The target was a PIN domain nuclease from Verrucomicrobiota.

Target sequence: MAPLIDTHVWIWWLSRLPRLSPKIISLLDEMPDRPFLSVASLWELSLLVEIGRVQLMPNAAAWLEQAIHPETVRLAQITRAVAVELFTFPKKFRRDPADRIIVATARALDLPLLTYDQGIRKSGLVKIWKPE

Starting nanobody, numbered sequentially along the chain: QVQLQESGGGLVQAGGSLRLSCAASGRTSGLLISGWFRQAPGKEREFVAAVYLNSGNTYNADSVKGRFTISRDNAKNTVSLQMNSLKPEDTAVYYCAAKKGLNDPSIDYAYWGQGTQVTVSS

Predicted structure:
Amino acid sequence: MAPLIDTHVWIWWLSRLPRLSPKIISLLDEMPDRPFLSVASLWELSLLVEIGRVQLMPNAAAWLEQAIHPETVRLAQITRAVAVELFTFPKKFRRDPADRIIVATARALDLPLLTYDQGIRKSGLVKIWKPE
Amino acid sequence: QVQLQESGGGLVQAGGSLRLSCAASGRTSGLLISGWFRQAPGKEREFVAAVYLNSGNTYNADSVKGRFTISRDNAKNTVSLQMNSLKPEDTAVYYCAAKKGLNDPSIDYAYWGQGTQVTVSS
Repeated sequence: MAPLIDTHVWIWWLSRLPRLSPKIISLLDEMPDRPFLSVASLWELSLLVEIGRVQLMPNAAAWLEQAIHPETVRLAQITRAVAVELFTFPKKFRRDPADRIIVATARALDLPLLTYDQGIRKSGLVKIWKPE
Repeated sequence: QVQLQESGGGLVQAGGSLRLSCAASGRTSGLLISGWFRQAPGKEREFVAAVYLNSGNTYNADSVKGRFTISRDNAKNTVSLQMNSLKPEDTAVYYCAAKKGLNDPSIDYAYWGQGTQVTVSS
């Protein structure tokens, strides 16, 4: 089953950064159903570029056009169901807005989440995607 | 997976033109960058040009700027290299390549064609 990927996995995957193993990169490249990406990740990318945390080739706009293409990812909107999910988190789950929307999106769509964030992985709030 | 097939190579006199084509087949979904490389006898393979398949942005090596133009036709899954003002130094086997990443367009290509010979006589 295709995962929802978080913002960092999306960037690492397409920019070929070593934080993803070659095995995971190959799986994402070749999976027949494209991974899902929350529109919250688009907003988060804009912030990362603005503060200089990422540099994208050849430039941010051209990279983004390629990176959100339907043959690359399936964009997931912030629907009513996603918004309802935001009210289901326990008080101890304290995350920034993008993380919360991404987790809520995975829950609303019943998708496993591909993330390396240990707090999210240990939360028990979302299925964690595993390579086969 | 992805199969790439070059065509259009041949013999041409200096100052002439050739157009190379590269057809992609197989699991082409998700290809993001395609490019051309060349290798002359006794030399290392070198980057020639690349095109970002969805945005159309291009990048050429300095040695071919102004003379070579890369283009794509996404409807036909083809990428072409128009080579003008050819010089004997352009003599090489030309390889089509493609990748599904968005890193540096001159490196890290995963899929390669078999190559097509271009020979420029003086």

All structures and binding outcomes here were predictions, and none was checked by experiment.

## Variant 1: position 27

With R replaced by M at position 27 in CDR1, the binder was predicted to bind about as strongly as before. R27 had formed a salt bridge with target E30 and a hydrogen bond to its backbone. Methionine could provide neither and only brushed E30, which suggested that these polar contacts added little net benefit. The starting design remained the reference.

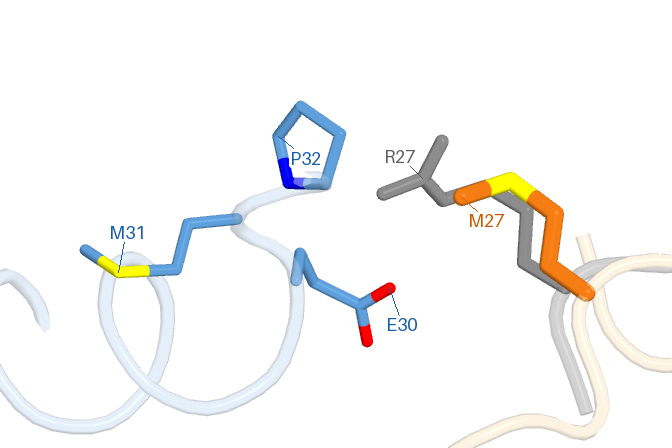
R to M at binder position 27, with the old side chain in gray, the new one in orange and target E30, M31 and P32 in blue. The close-ups each come from a single predicted structure, whose polar contacts are dashed; a bond that most other predictions lack is treated as absent in the text.

## Variant 2: position 29

S to D at position 29 in CDR1 was evaluated for its effect on binding, and the computed call was neutral. The serine had only grazed target R34 and E71, whereas the aspartate rested against E71. Bringing two acidic side chains together may have offset any benefit of the closer contact. The serine was retained.

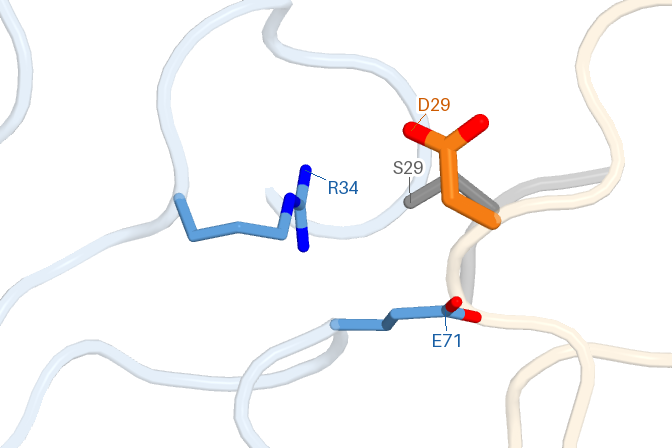
S to D at binder position 29, beside target R34 and E71.

## Variant 3: position 52

In silico, Y to L at position 52 in CDR2 improved affinity over the reference. Leucine lay against target P58 and Q66, as tyrosine had, and binder N57 gained a contact with P58. The smaller nonpolar side chain may have let CDR2 settle closer to the target's proline while still covering it. This variant became the reference.

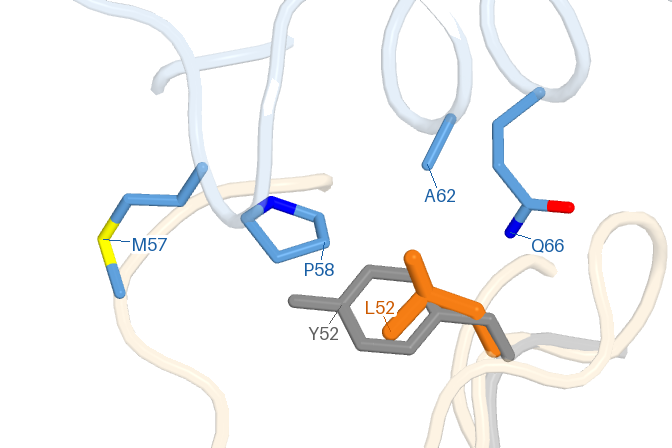
Y to L at binder position 52, with target M57, P58, A62 and Q66.

## Variant 4: position 29

S to Y at position 29 was scored, and the predicted verdict was neutral. Serine had made only a glancing contact with target E71. The larger ring reached target E30, M31, P32, R34 and E71 but sat firmly on none, and binder N103 lost a backbone hydrogen bond to target L14. The added bulk apparently found no pocket to fill, and the reference stood.

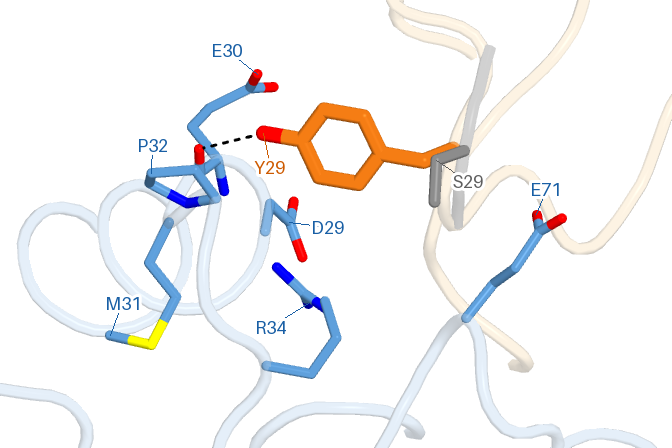
S to Y at binder position 29, near target E30, M31, P32, R34 and E71.

## Variant 5: positions 55, 57, 59 and 104

For S to R at position 55, N to S at 57, Y to R at 59 and D to R at 104, the predicted outcome was a large loss. In the reference, binder S55 had met target A62 and Q66, binder N57 and Y59 had leaned on target P58, and D104 in CDR3 had skimmed target M57. The variant could not be placed reliably on the target. Three long, charged arginines may have been too much for this partly nonpolar surface, but no single replacement could be blamed. None was kept.

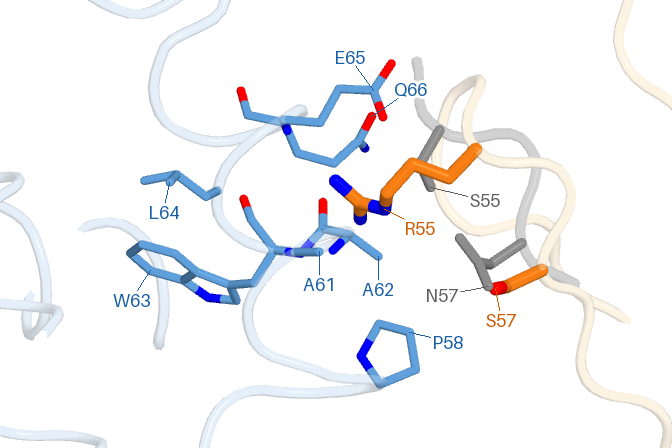
S to R at binder position 55 and N to S at 57, laid onto the reference pose near target P58, A62, E65 and Q66.

## Variant 6: position 54

With N replaced by H at position 54 in CDR2, the binder was predicted to bind more strongly. Both residues lay against target Q66 and H69 and made a backbone hydrogen bond to Q66. The side-chain hydrogen bond, however, moved from Q66 to H69. The imidazole ring may have suited this spot by offering a broader surface while remaining polar. H54 joined L52 in the new reference.

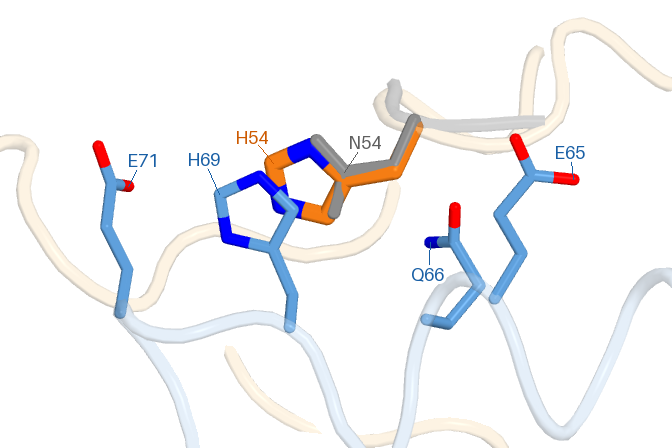
N to H at binder position 54, with target E65, Q66, H69 and E71.

## Variant 7: position 102

L to R at position 102 in CDR3 was evaluated, and the computed call was strongly unfavorable. L102 had nestled among target L14, W63, Q66 and A67, with a hydrogen bond between its backbone and that of L14. With arginine, no dependable binding arrangement emerged. Burying a charge in this largely hydrophobic pocket was probably too costly, and the leucine stayed.

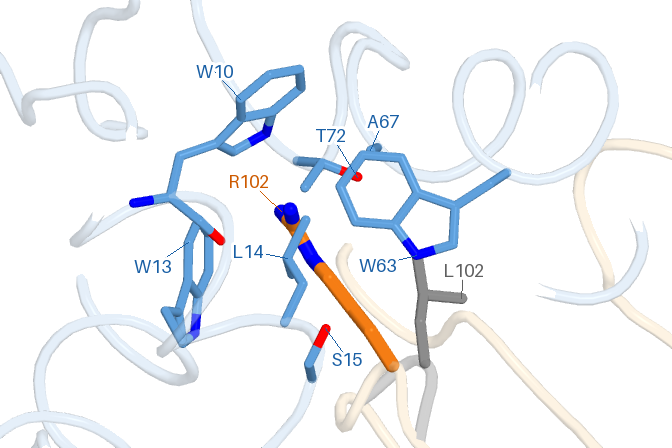
L to R at binder position 102, laid onto the reference pose near target W13, L14, W63 and A67.

## Variant 8: position 102

In silico, affinity with L to W at position 102 declined sharply relative to the reference. The leucine's seat against target L14, W63, Q66 and A67 again gave way to an uncertain pose. Tryptophan is largely nonpolar, so hydrophobicity alone seemed insufficient. Taken with the arginine result, this suggested a pocket that also limited size and shape. The reference was unchanged.

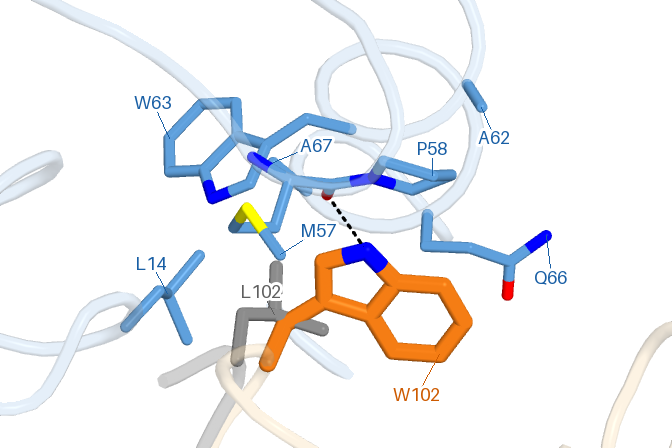
L to W at binder position 102, with target L14, W63, Q66 and A67.

## Variant 9: positions 29, 33, 55 and 104

S to K at position 29, I to T at 33, S to A at 55 and D to S at 104 were scored together, and the predicted verdict was a gain. K29 rested on target E71, which serine had only grazed. A55 kept the contacts with target A62 and E65 and the backbone hydrogen bond to Q66, and now also pressed against Q66. T33 and S104 made faint new contacts with target Q66 and M57, respectively, while binder K100 gained a hydrogen bond to the backbone of target D29.

A methyl group snug against the target helix, or a more positive binder facing an acidic site, could have helped, but the contributions were not separated. All four replacements entered the reference.

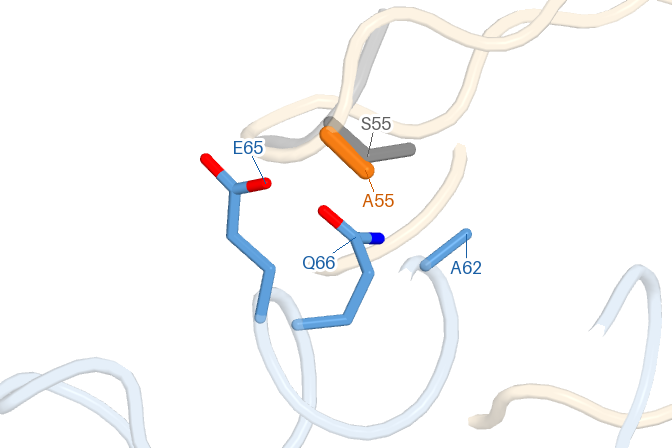
S to A at binder position 55, with target A62, E65 and Q66.

## Variant 10: position 29

The predicted outcome of K to N at position 29 was essentially no change in binding. Asparagine sat against target E71 much as lysine had. A positive charge therefore seemed unnecessary here, making it an unlikely explanation for the preceding gain. K29 remained in the reference.

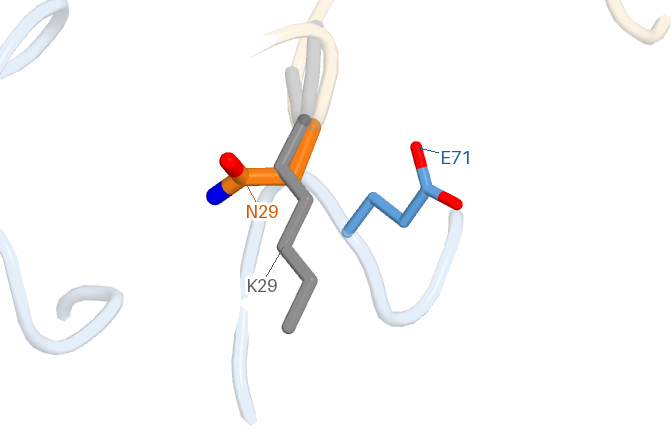
K to N at binder position 29, beside target E71.

## Variant 11: positions 29, 30, 32 and 100

With K to R at position 29, G to I at 30, L to N at 32 and K to N at 100, the binder was predicted to bind far less strongly. R29 still met target E71, and the light touch of binder position 30 shifted from target E71 and T72 to D29. N32 kept the backbone hydrogen bond to target Q66 but lost the leucine's packing. N100 still touched and hydrogen-bonded to target D29 but lacked the salt bridge to E30. Binder Y111 also lost its bond to E30, while binder R27 gained one to the backbone of target M31.

Thinner packing, a weaker hold on E30 and the loss of a flexible glycine could all have contributed. The set was discarded.

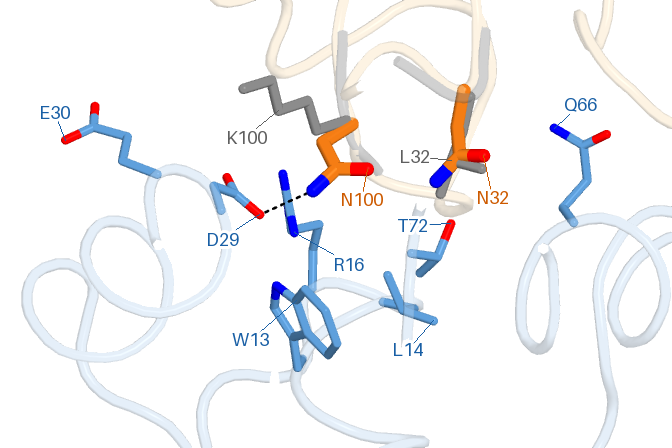
K to N at binder position 100 and L to N at 32, with target L14, D29, E30 and Q66.

## Variant 12: position 59

Y to K at position 59 in CDR2 was evaluated, and the computed call was neutral. The tyrosine had leaned on target P58, whereas lysine found no lasting partner. Binder R27 also lost its hydrogen bond to the backbone of target E30. The ring appeared dispensable, perhaps because binder L52 and N57 also covered P58. The replacement was not carried forward.

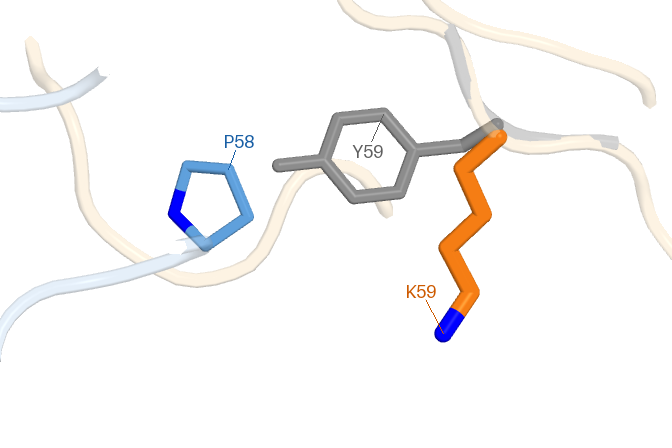
Y to K at binder position 59, beside target P58.

## Variant 13: positions 27, 57, 59 and 111

In silico, affinity with R to L at position 27, N to I at 57, Y to L at 59 and Y to I at 111 fell far below that of the reference. L27 and I111 gave up the hydrogen bonds that their predecessors had made to target E30, and L59 no longer held target P58. I57 kept the P58 contact and added target A62, and binder G30 gained a backbone hydrogen bond to target E71.

Losing the contact at binder position 27 or 59 had been tolerated earlier. The decline may thus have reflected accumulated losses or a poor fit of either isoleucine. The reference stood.

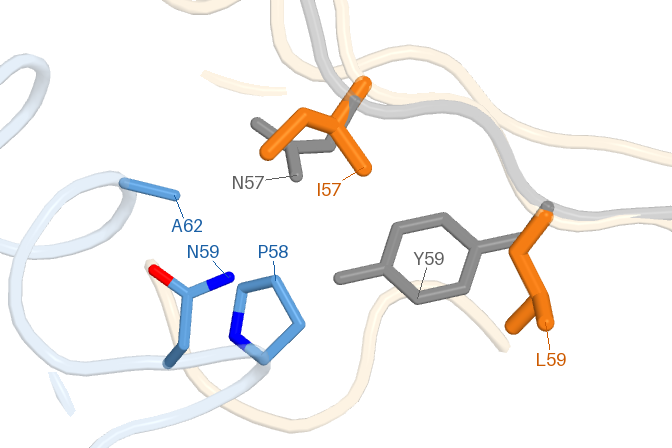
N to I at binder position 57 and Y to L at 59, with target P58, N59 and A62.

## Variant 14: position 27

R to A at position 27 was scored, and the predicted verdict was neutral. Shortening the side chain removed its hydrogen bond to the backbone of target E30 and left no persistent contact. This agreed with the methionine result, possibly because water could satisfy that backbone about as well as arginine did. R27 was retained.

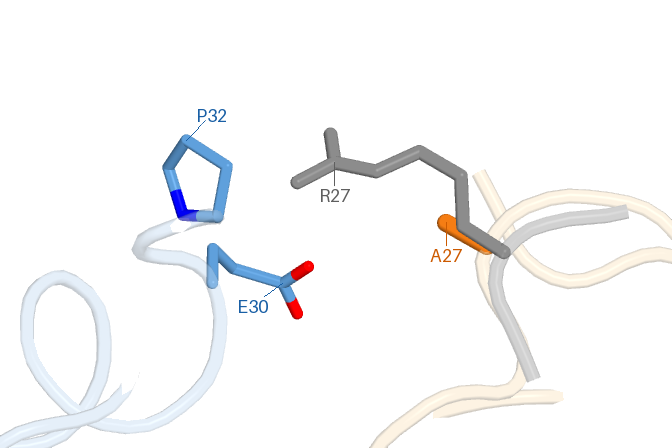
R to A at binder position 27, with target E30 and P32.

## Variant 15: positions 28, 32, 55 and 101

For T to Y at position 28, L to Y at 32, A to L at 55 and G to I at 101, the predicted outcome was a large loss. L32 and A55 had both packed against target Q66 and bonded to it through their backbones. T28 had lightly touched target E71, and G101 had skimmed target L14 and R16.

No trustworthy pose was obtained, so the new contacts were unknown. Every replacement added bulk, and crowding at the target helix or next to binder L102 was a plausible cause. All four were dropped.

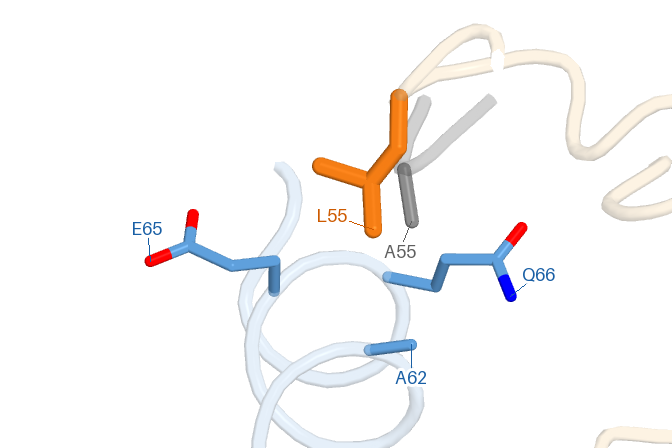
A to L at binder position 55, with target A62, E65 and Q66.

## Variant 16: positions 53, 59, 100 and 111

With L to K at position 53, Y to F at 59, K to R at 100 and Y to A at 111, the binder was predicted to bind about as strongly as the reference. L53 had only brushed target Q66, whereas K53 formed a salt bridge with target E71. F59 preserved the contact with target P58. R100 stayed against target D29 but lost the hydrogen bond to it and the salt bridge to E30, and A111 no longer reached E30.

Elsewhere, binder L32 shifted its packing from target Q66 to E71, binder G30 gained a backbone hydrogen bond to E71, and binder K29 came near the like-charged target R34. Gains at E71 may have balanced the losses, or the bonds to E30 may have mattered little. The variant was not adopted.

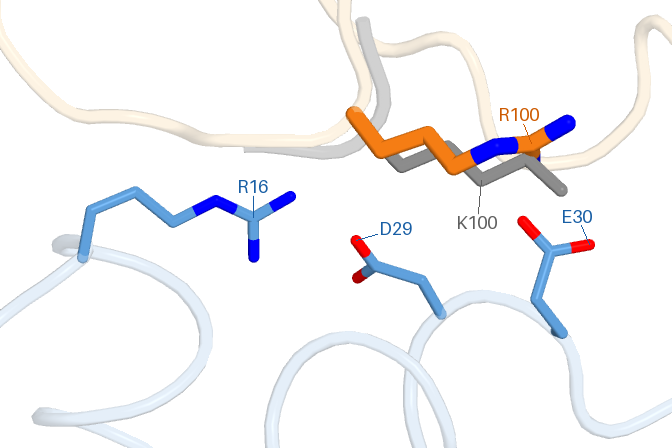
K to R at binder position 100, with target R16, D29 and E30.

## Variant 17: positions 55, 57, 59 and 104

A to Y at position 55, N to A at 57, Y to V at 59 and S to I at 104 were evaluated together, and the computed call was strongly unfavorable. Y55 still met target E65 and Q66 but lost the A62 contact and the backbone hydrogen bond to Q66. A57 let go of target P58, V59 stayed on it, and I104 sat more firmly on target M57. Binder L102 lost target A67, and binder R27 lost its bond to target E30.

New contacts from binder G30, L52 and N103 to target E71, A62 and S15, respectively, did not compensate. The tyrosine may have wedged CDR2 out of its close fit, although its effect was not isolated. The reference was kept.

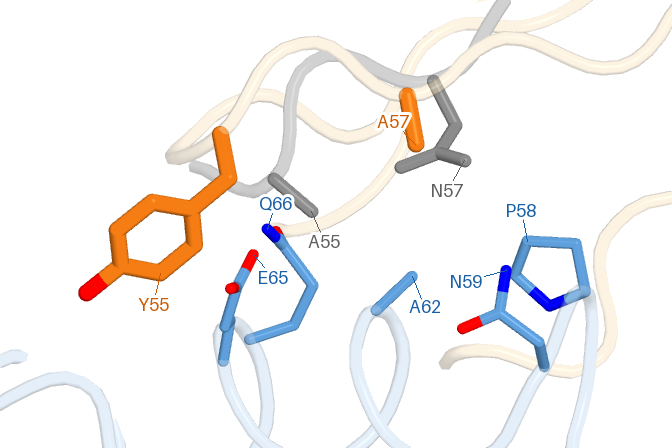
A to Y at binder position 55 and N to A at 57, with target P58, A62, E65 and Q66.

## Variant 18: position 104

In silico, affinity with S to N at position 104 in CDR3 was on par with the reference. Both small polar side chains made only slight contact with target M57, so the exchange seemed to alter little at the interface. The serine stayed.

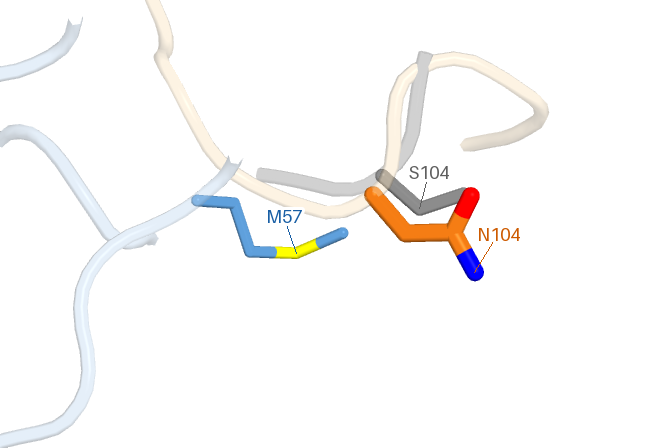
S to N at binder position 104, beside target M57.

## Final design and what the predictions favored

The best design was variant 9, which was predicted to bind far better than the start. It carried S to K at position 29, I to T at 33, Y to L at 52, N to H at 54, S to A at 55 and D to S at 104.

Final sequence: QVQLQESGGGLVQAGGSLRLSCAASGRTKGLLTSGWFRQAPGKEREFVAAVLLHAGNTYNADSVKGRFTISRDNAKNTVSLQMNSLKPEDTAVYYCAAKKGLNSPSIDYAYWGQGTQVTVSS

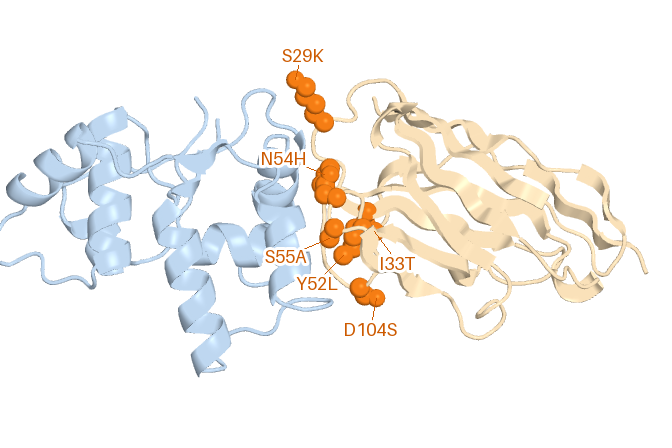
The final complex, with the target in pale blue, the binder in pale orange and the side chains that differ from the start as orange spheres.

The predictions favored a compact hydrophobic anchor in CDR3. Binder L102 fitted among target L14, W63, Q66 and A67, and neither arginine nor tryptophan could stand in for it. They also favored a close fit around target Q66, which received backbone hydrogen bonds from binder L32, H54 and A55. Leucine at binder position 52, against target P58, and histidine at 54, against target H69, each improved predicted binding as single replacements. Position 55 appeared to need a small side chain, since arginine, leucine and tyrosine there all accompanied large losses, though always alongside other replacements.

The edges were more permissive. Binder positions 27, 29, 59 and 104 tolerated the single replacements tried. Binder K100 and Y111 supplied a positive charge and hydrogen bonds to the acidic patch at target D29 and E30, and their bonds were given up without cost only in a variant that also gained a salt bridge to target E71.

Overall, the predictions favored keeping leucine at binder positions 52 and 102, histidine at 54, a small residue at 55 and polar or basic partners for the target's acidic residues. They argued against charge or extra bulk in the pocket at target W63, crowding along the helix bearing Q66, and removing several peripheral contacts at once with little in return.